Q: What chemical problem does this site pose?

A: The target, small ribosomal subunit protein bS6 from a Deltaproteobacteria bacterium, presents strands and loops where nonpolar side chains lie among charged ones. A binder must cover the greasy parts while accommodating the charges beside them. Every structure and outcome here is computed, not measured in an assay.

Q: The target sequence is: MQQYETLFVLHPEVPEAHVREIIERAKKLLEGMGAQVGQVHEWGLRDLAYPIQKLRRGNYVVIEYAATGEAVRELERTLRIADEVLRYISVRAAEVTRKVRPSRRKPVRPAAVADAPATVE

The starting design, a helical minibinder, is: SRRRNRRIYYIMLLIYGEEFEDYLDRMARALERGDDERFEEILDELYEENPAVKKEMEEIMEAEQ

Computed backbone of the complex, before any changes:
Amino acid sequence: MQQYETLFVLHPEVPEAHVREIIERAKKLLEGMGAQVGQVHEWGLRDLAYPIQKLRRGNYVVIEYAATGEAVRELERTLRIADEVLRYISVRAAEVTRKVRPSRRKPVRPAAVADAPATVE
Amino acid sequence: SRRRNRRIYYIMLLIYGEEFEDYLDRMARALERGDDERFEEILDELYEENPAVKKEMEEIMEAEQ
């Protein structure tokens, strides 16, 4: 059991009631796998401008929880295939990651796979 | 604080990860070392070059309180 945070962005057109349903489903999935869900932060719908006219509009959610790595992977699998989720990232308290994972498929391989073709355990 | 800096880093990674890869990599290295002063120096550089990002991040961090 380790402490995790999963941050994800929902499509701006997802109704607020549906946002809450998605959050409750995520919490139940984690709890069903033995996780202990802590705080949930909903930052609400945001229109965020980038330097040159690129908007990152969406509903931003953070879930803090204690879980096994398998529970984290199952949550991420659910987020990856969900049409409502644009992006997500899970972080373990002792680690720093540099990868955000899009929910929808990207045409290129993740950089971590490209940089470490050999697997060591 | 370190907890606040970690949260700033992950919010920026989530929102701006594709646009500021070099800044974010440097910030991540500072977090790995526990070097809050270096992290804040890097963040200030990013904010100086990108005032709109600074304004957006300040609004996000205030809302999280």
């Amino acid at each position: 059991m380790q402490q995790y945070e999963t941050l994800f962005v929902l499509h701006p057109e997802v109704p607020e009631a549906h946002v809450r349903e998605i959050i409750e489903r995520a919490k139940k999935l984690l709890e069903g796998m033995g996780a202990q869900v802590g705080q949930v932060h909903e930052w609400g719908l945001r229109d965020l401008a980038y330097p040159i006219q690129k908007l990152r509009r969406g509903n931003y959610v953070v879930i803090e929880y204690a879980a096994t790595g398998e529970a984290v992977r199952e949550l991420e699998r659910t987020l990856r295939i969900a049409d409502e989720v644009l992006r997500y990232i899970s972080v373990r308290a002792a680690e720093v990651t540099r990868k955000v994972r899009p929910s929808r498929r990207k045409p290129v391989r993740p950089a971590a796979v490209a940089d470490a073709p050999a697997t060591v355990e | 604080s370190r907890r606040r800096n970690r949260r700033i880093y992950y919010i920026m990674l989530l929102i701006y990860g594709e646009e500021f890869e070099d800044y974010l990599d440097r910030m991540a290295r500072a977090l790995e070392r526990g070097d809050d002063e270096r992290f804040e120096e890097i963040l200030d550089e990013l904010y100086e070059e990108n005032p709109a990002v600074k304004k957006e991040m300040e609004e996000i961090m205030e809302a999280e309180q």

Taking the best design so far as the parent sequence, is the Y10N variant predicted to be the better binder?

A: No, it is predicted to be comparable, and the parent stays. In helix 1, the binder's Y10 rests against target I89, V91 and T97 and hydrogen-bonds to the backbone of E95 and T97. Asparagine keeps only V91, but binder L13 picks up T97, so neighbors may compensate for the ring.

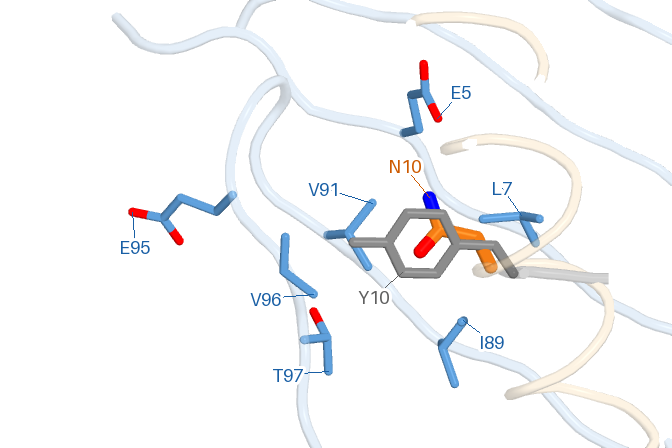
Y10N near target I89, V91 and T97, with the old side chain gray, the new one orange and target residues blue. The close-ups each come from a single predicted structure, whose polar contacts are dashed; the text goes by what most predictions agree on, which may be fewer bonds.

Q: Does G17R disrupt the binder's association with the target?

A: No, predicted association improves, and G17R is carried forward. Glycine, in the loop after helix 1, only grazes target R87, whereas arginine lies against I89. The binder shifts, its L14 reaching target V91 and its I15 reaching W43, though R6 and R7 lose polar contacts. The benefit may come from arginine's long hydrocarbon stem or from the repositioning.

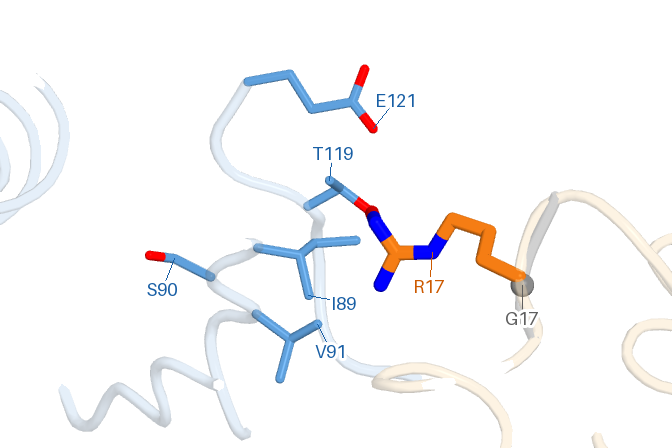
G17R with target I89, S90 and V91.

Q: True or false: relative to the parent sequence, N50D would favor binding.

A: False; it is predicted to disfavor binding. The binder's loop residue N50 just brushes target Y50, and with aspartate the complex has no reliable placement. A charge may be unwelcome beside that ring, but so faint a contact explains little.

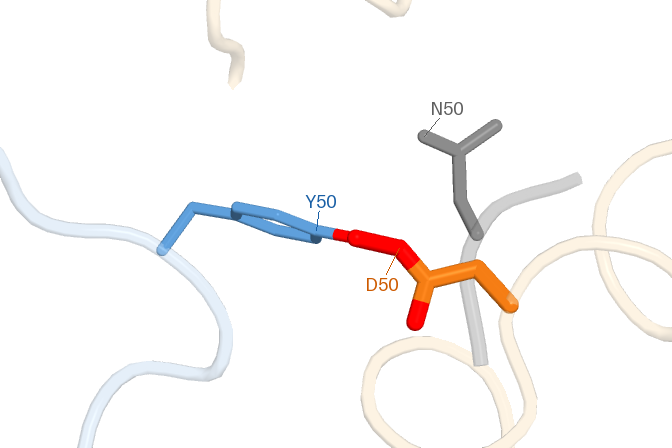
N50D beside target Y50.

Q: I'm tempted to drop I15L/E21A. Would that mean missing a better binder?

A: No, drop it; predicted binding declines. Binder I15, ending helix 1, touches target W43 and Y60, and its backbone hydrogen-bonds to R87. E21, in helix 2, has no lasting partner. Leucine branches differently and could alter the fit, but the variant's position is uncertain and neither replacement can be blamed separately.

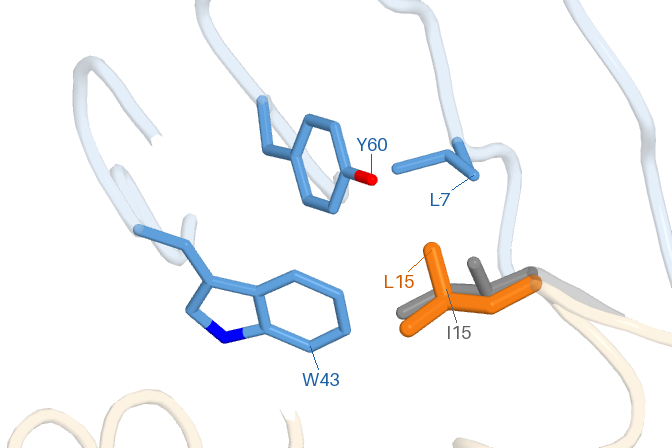
I15L with target L7, W43 and Y60.

Q: What would you anticipate from Y9V/R17L/F20W?

A: A large predicted decline, with no dependable arrangement of the complex. In this parent, binder Y9 in helix 1 has no consistent contact, R17 covers target I89, and F20 in helix 2 meets target Y50. Leucine shortens the reach at 17 and tryptophan might crowd Y50, but the three effects cannot be separated.

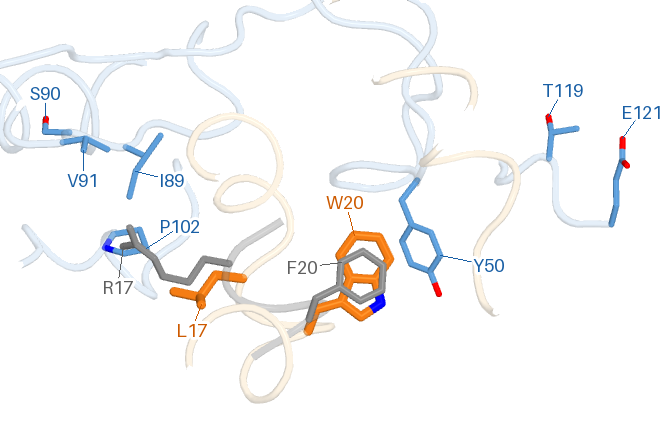
R17L and F20W with target Y50, I89 and V91.

Q: Can I11T/N50L out-bind the parent sequence?

A: No, it is predicted to fall far short, and its placement is unresolved. Binder I11, in helix 1, sits against target W43, where threonine would bring a hydroxyl to a nonpolar contact. Leucine also removes the amide from binder position 50, at the edge of target Y50. Either could matter.

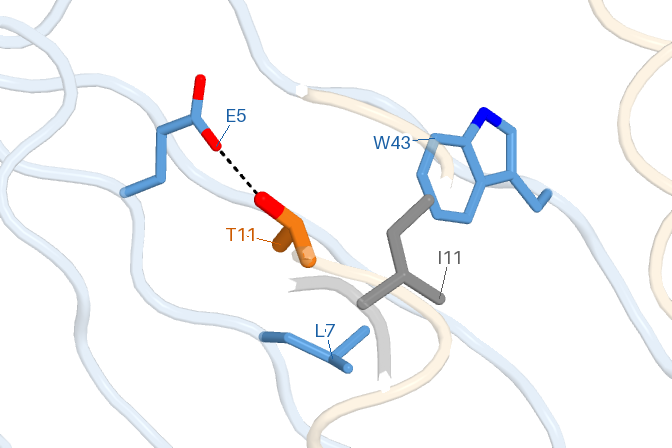
I11T with target E5, L7 and W43.

Q: Is E21A/R29D predicted to be the better binder?

A: Yes, predicted better, and it becomes the parent. Neither helix 2 residue holds a steady contact beforehand. A21 still has none, but D29 forms a salt bridge with target K99. An acid plausibly suits this basic target loop, although the gain belongs to the pair.

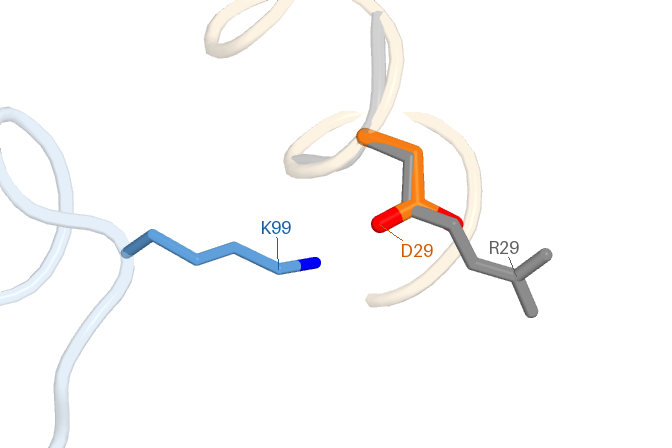
R29D with target K99.

Q: Does Y9L/E59R disrupt association?

A: Yes, severely in the prediction, leaving no trustworthy binding geometry. Binder Y9 now leans on target V96, and E59, in helix 4, forms a salt bridge with target R46. Arginine would turn that attraction into repulsion, a likely cost, though losing the tyrosine ring may contribute.

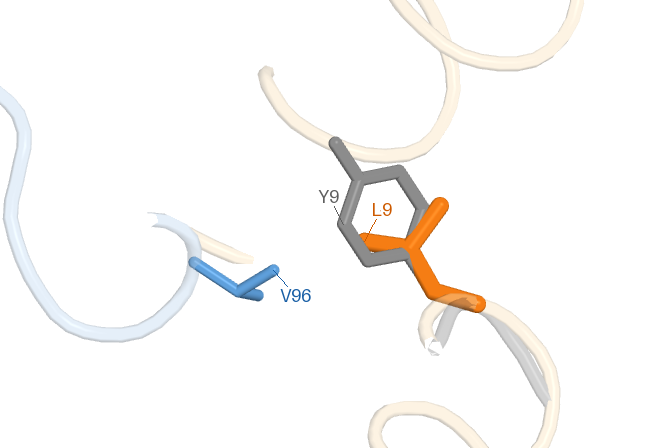
Y9L beside target V96.

Q: True or false: Y10N/I11V/I15L would favor binding.

A: True, by a large predicted margin, and all three are kept. Position 10 gives up target A93, A94 and V96 for V91. V11 retains W43, while position 15 moves from W43 to Y60 and keeps its backbone bond to R87. The binder resettles, its R7 gaining W43 and a salt bridge to target E64.

Trimming positions 10 and 11 may let helix 1 seat differently. Y10N alone was neutral and I15L was in a losing pair, so context seems to matter.

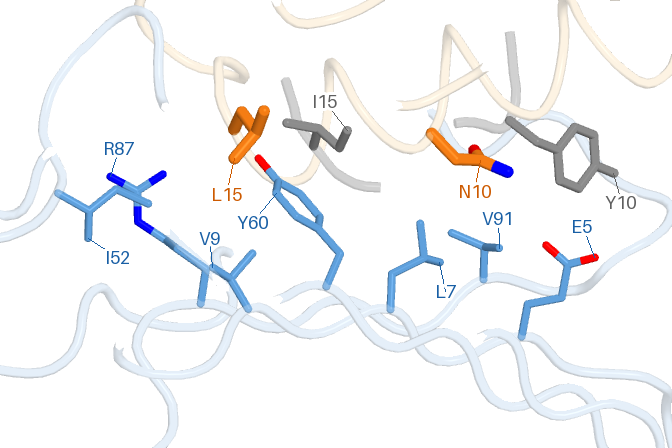
Y10N and I15L with target I52, Y60, R87 and V91.

Q: Would skipping N10S/L14F/A28V mean missing a better binder?

A: No, predicted binding drops steeply, and no convincing complex emerges. Binder L14, in helix 1, nestles among target V9, Y60, R87, Y88 and I89, where phenylalanine may be too bulky. N10 touches V91, and A28, in helix 2, lies against R98 and hydrogen-bonds to it through its backbone. Serine or valine could disturb those contacts too.

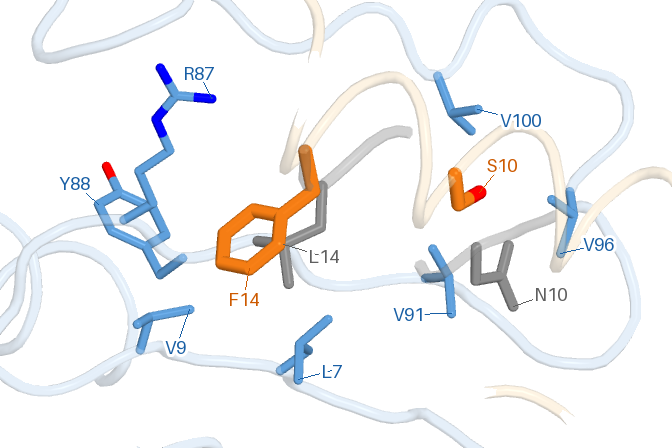
L14F and N10S with target V9, R87, Y88 and V91.

Q: What would you expect from L14Q alone?

A: A large decline in predicted binding, with the binder's location in doubt. Glutamine puts a polar amide into leucine's largely nonpolar hollow around target V9 and I89, probably shedding water without finding good hydrogen bonds. Together with the phenylalanine design, this suggests a need for a medium-sized hydrocarbon.

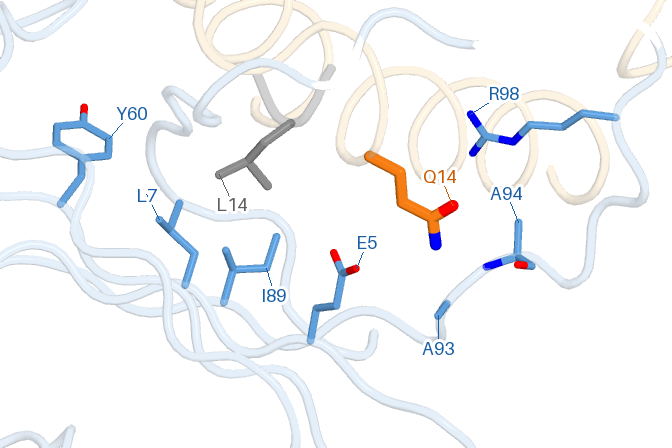
L14Q with target L7, Y60 and I89.

Q: Can N50V/A63L/E64Y out-bind the parent sequence?

A: No, the prediction puts it far behind. Valine still touches target Y50 but loses N50's hydrogen bond to it. In helix 4, binder A63 and E64 both contact target W43. Their larger replacements keep it, with L63 adding R46 and Y64 hydrogen-bonding to E5.

However, binder R7 and V11 lose W43, and R7 loses its salt bridge to target E64. Added bulk may be displacing helix 1, or the lost amide may matter.

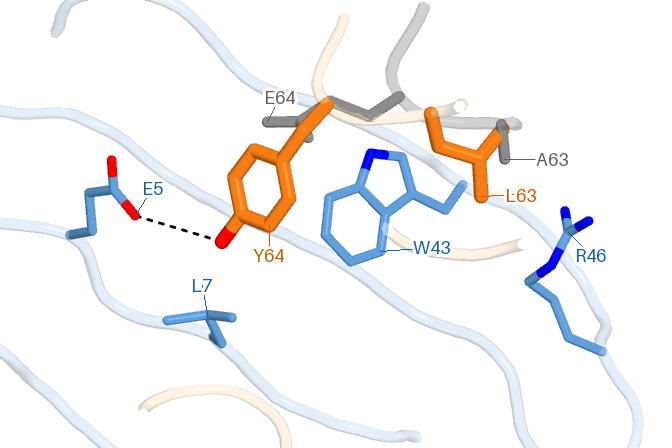
E64Y and A63L with target E5, W43 and R46.

Q: Is E56R predicted to be the better binder?

A: No, predicted far worse. In helix 4, binder E56 lies along target L48 and A49 and hydrogen-bonds to the A49 backbone. Arginine only skims the area, and the binder shifts, losing contacts with target Y50 and W43. Arginine cannot accept that hydrogen bond, and its charge may be unwelcome near the target's own R56.

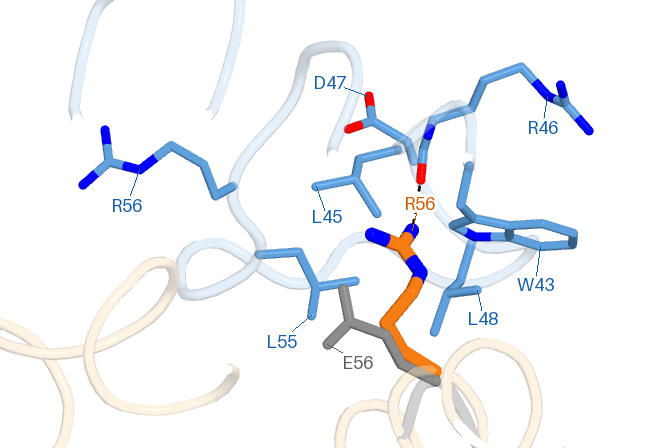
E56R with target W43, D47, L48 and R56.

Q: Does L31N/M61F disrupt association?

A: Yes, the predicted disruption is large. Binder L31, in helix 2, covers target V96, which asparagine lets go. Binder hydrogen bonds to target T97 and R98 also disappear. In helix 4, F61 engages W43, which methionine hardly reaches. A weaker hold on the V96 loop is a plausible cause, though neither replacement appears alone.

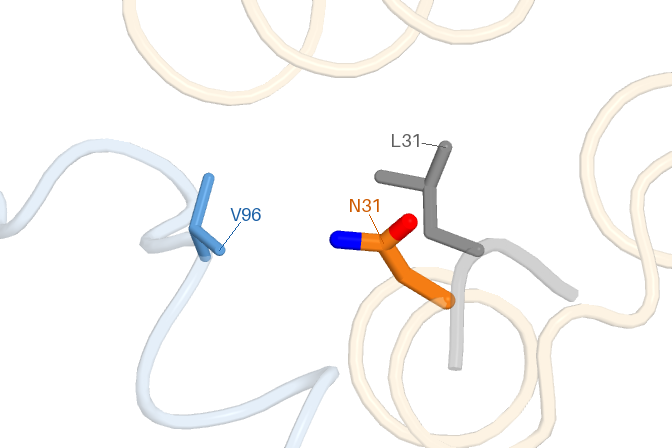
L31N beside target V96.

Q: True or false: R17G/D29R would favor binding.

A: False; restoring these starting residues strongly disfavors predicted binding. Binder R17 only brushes target V100 and R101 here, and glycine scarcely meets K99. The clearer change is at 29, where a salt bridge to target R98 becomes a close approach of positive charges. That repulsion probably hurts, though glycine may also loosen the binder's loop.

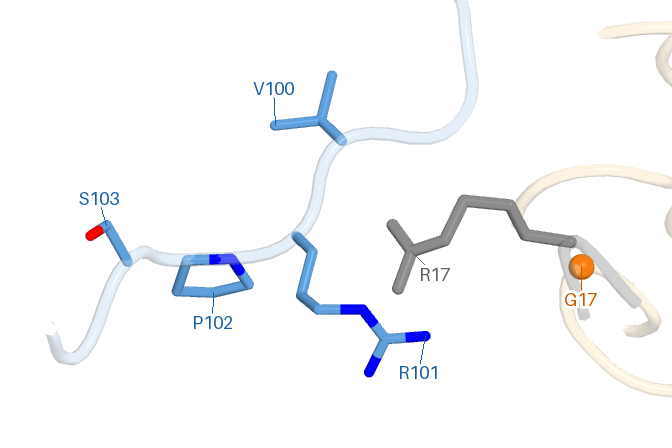
R17G with target V100, R101 and P102.

Q: Would leaving out E56M/E59D mean missing a better binder?

A: Yes, keep it; it is predicted to bind better and becomes the parent. M56 loses glutamate's hydrogen bond but stays against target L48 and A49, so close packing may matter more there than charge. In this parent, binder E59 sits near another acid, target D47, whereas the shorter D59 forms a salt bridge with R46. Binder L15 also gains L48 and I52. Either replacement could carry the gain.

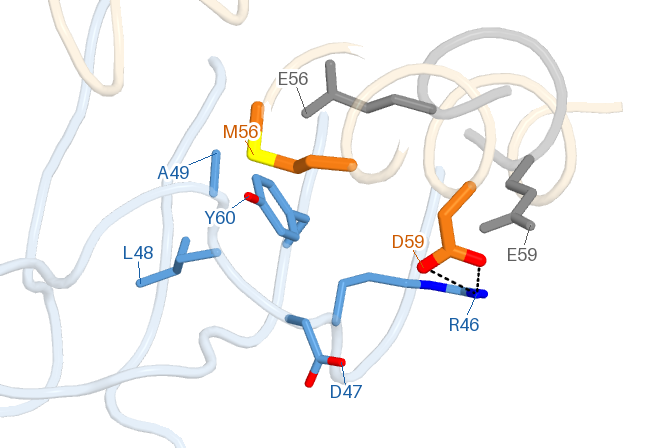
E56M and E59D with target R46, D47, L48 and A49.

Q: Which design is best overall?

A: That one, carrying Y10N/I11V/I15L/G17R/E21A/R29D/E56M/E59D. It has a confidently modelled interface and is predicted to bind far better than the start.

Its sequence is: SRRRNRRIYNVMLLLYREEFADYLDRMADALERGDDERFEEILDELYEENPAVKKMMEDIMEAEQ

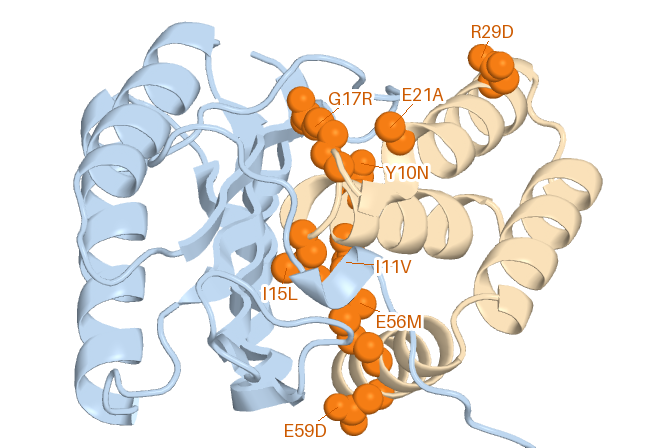
The final complex, with the target pale blue, the binder pale orange and side chains that differ from the start as orange spheres.

Q: What does this target want from a binder?

A: The predictions favor a nonpolar center on helix 1: L14 among target L7, V9 and I89, L15 against L48, I52 and Y60, and V11 on W43. Beside it, binder R7 pairs with target E5 and E64. Position 10 needs no aromatic ring, and arginine is preferred to glycine at 17.

Along the target's V96 to K99 loop, they favor binder Y9 and L31 over V96 and an acid at 29 facing R98. On the other flank, they favor N50 hydrogen-bonding to target Y50, a side chain such as methionine at 56 lying along L48 and A49, and an acid at 59 facing R46.

The clearest things to avoid, each predicted to be harmful alone, are glutamine at 14, aspartate at 50 and arginine at 56. Evidence from combined replacements also cautions against positive charge at 29 or 59, polar residues at 11 or 31, and extra bulk at 14, 63 or 64.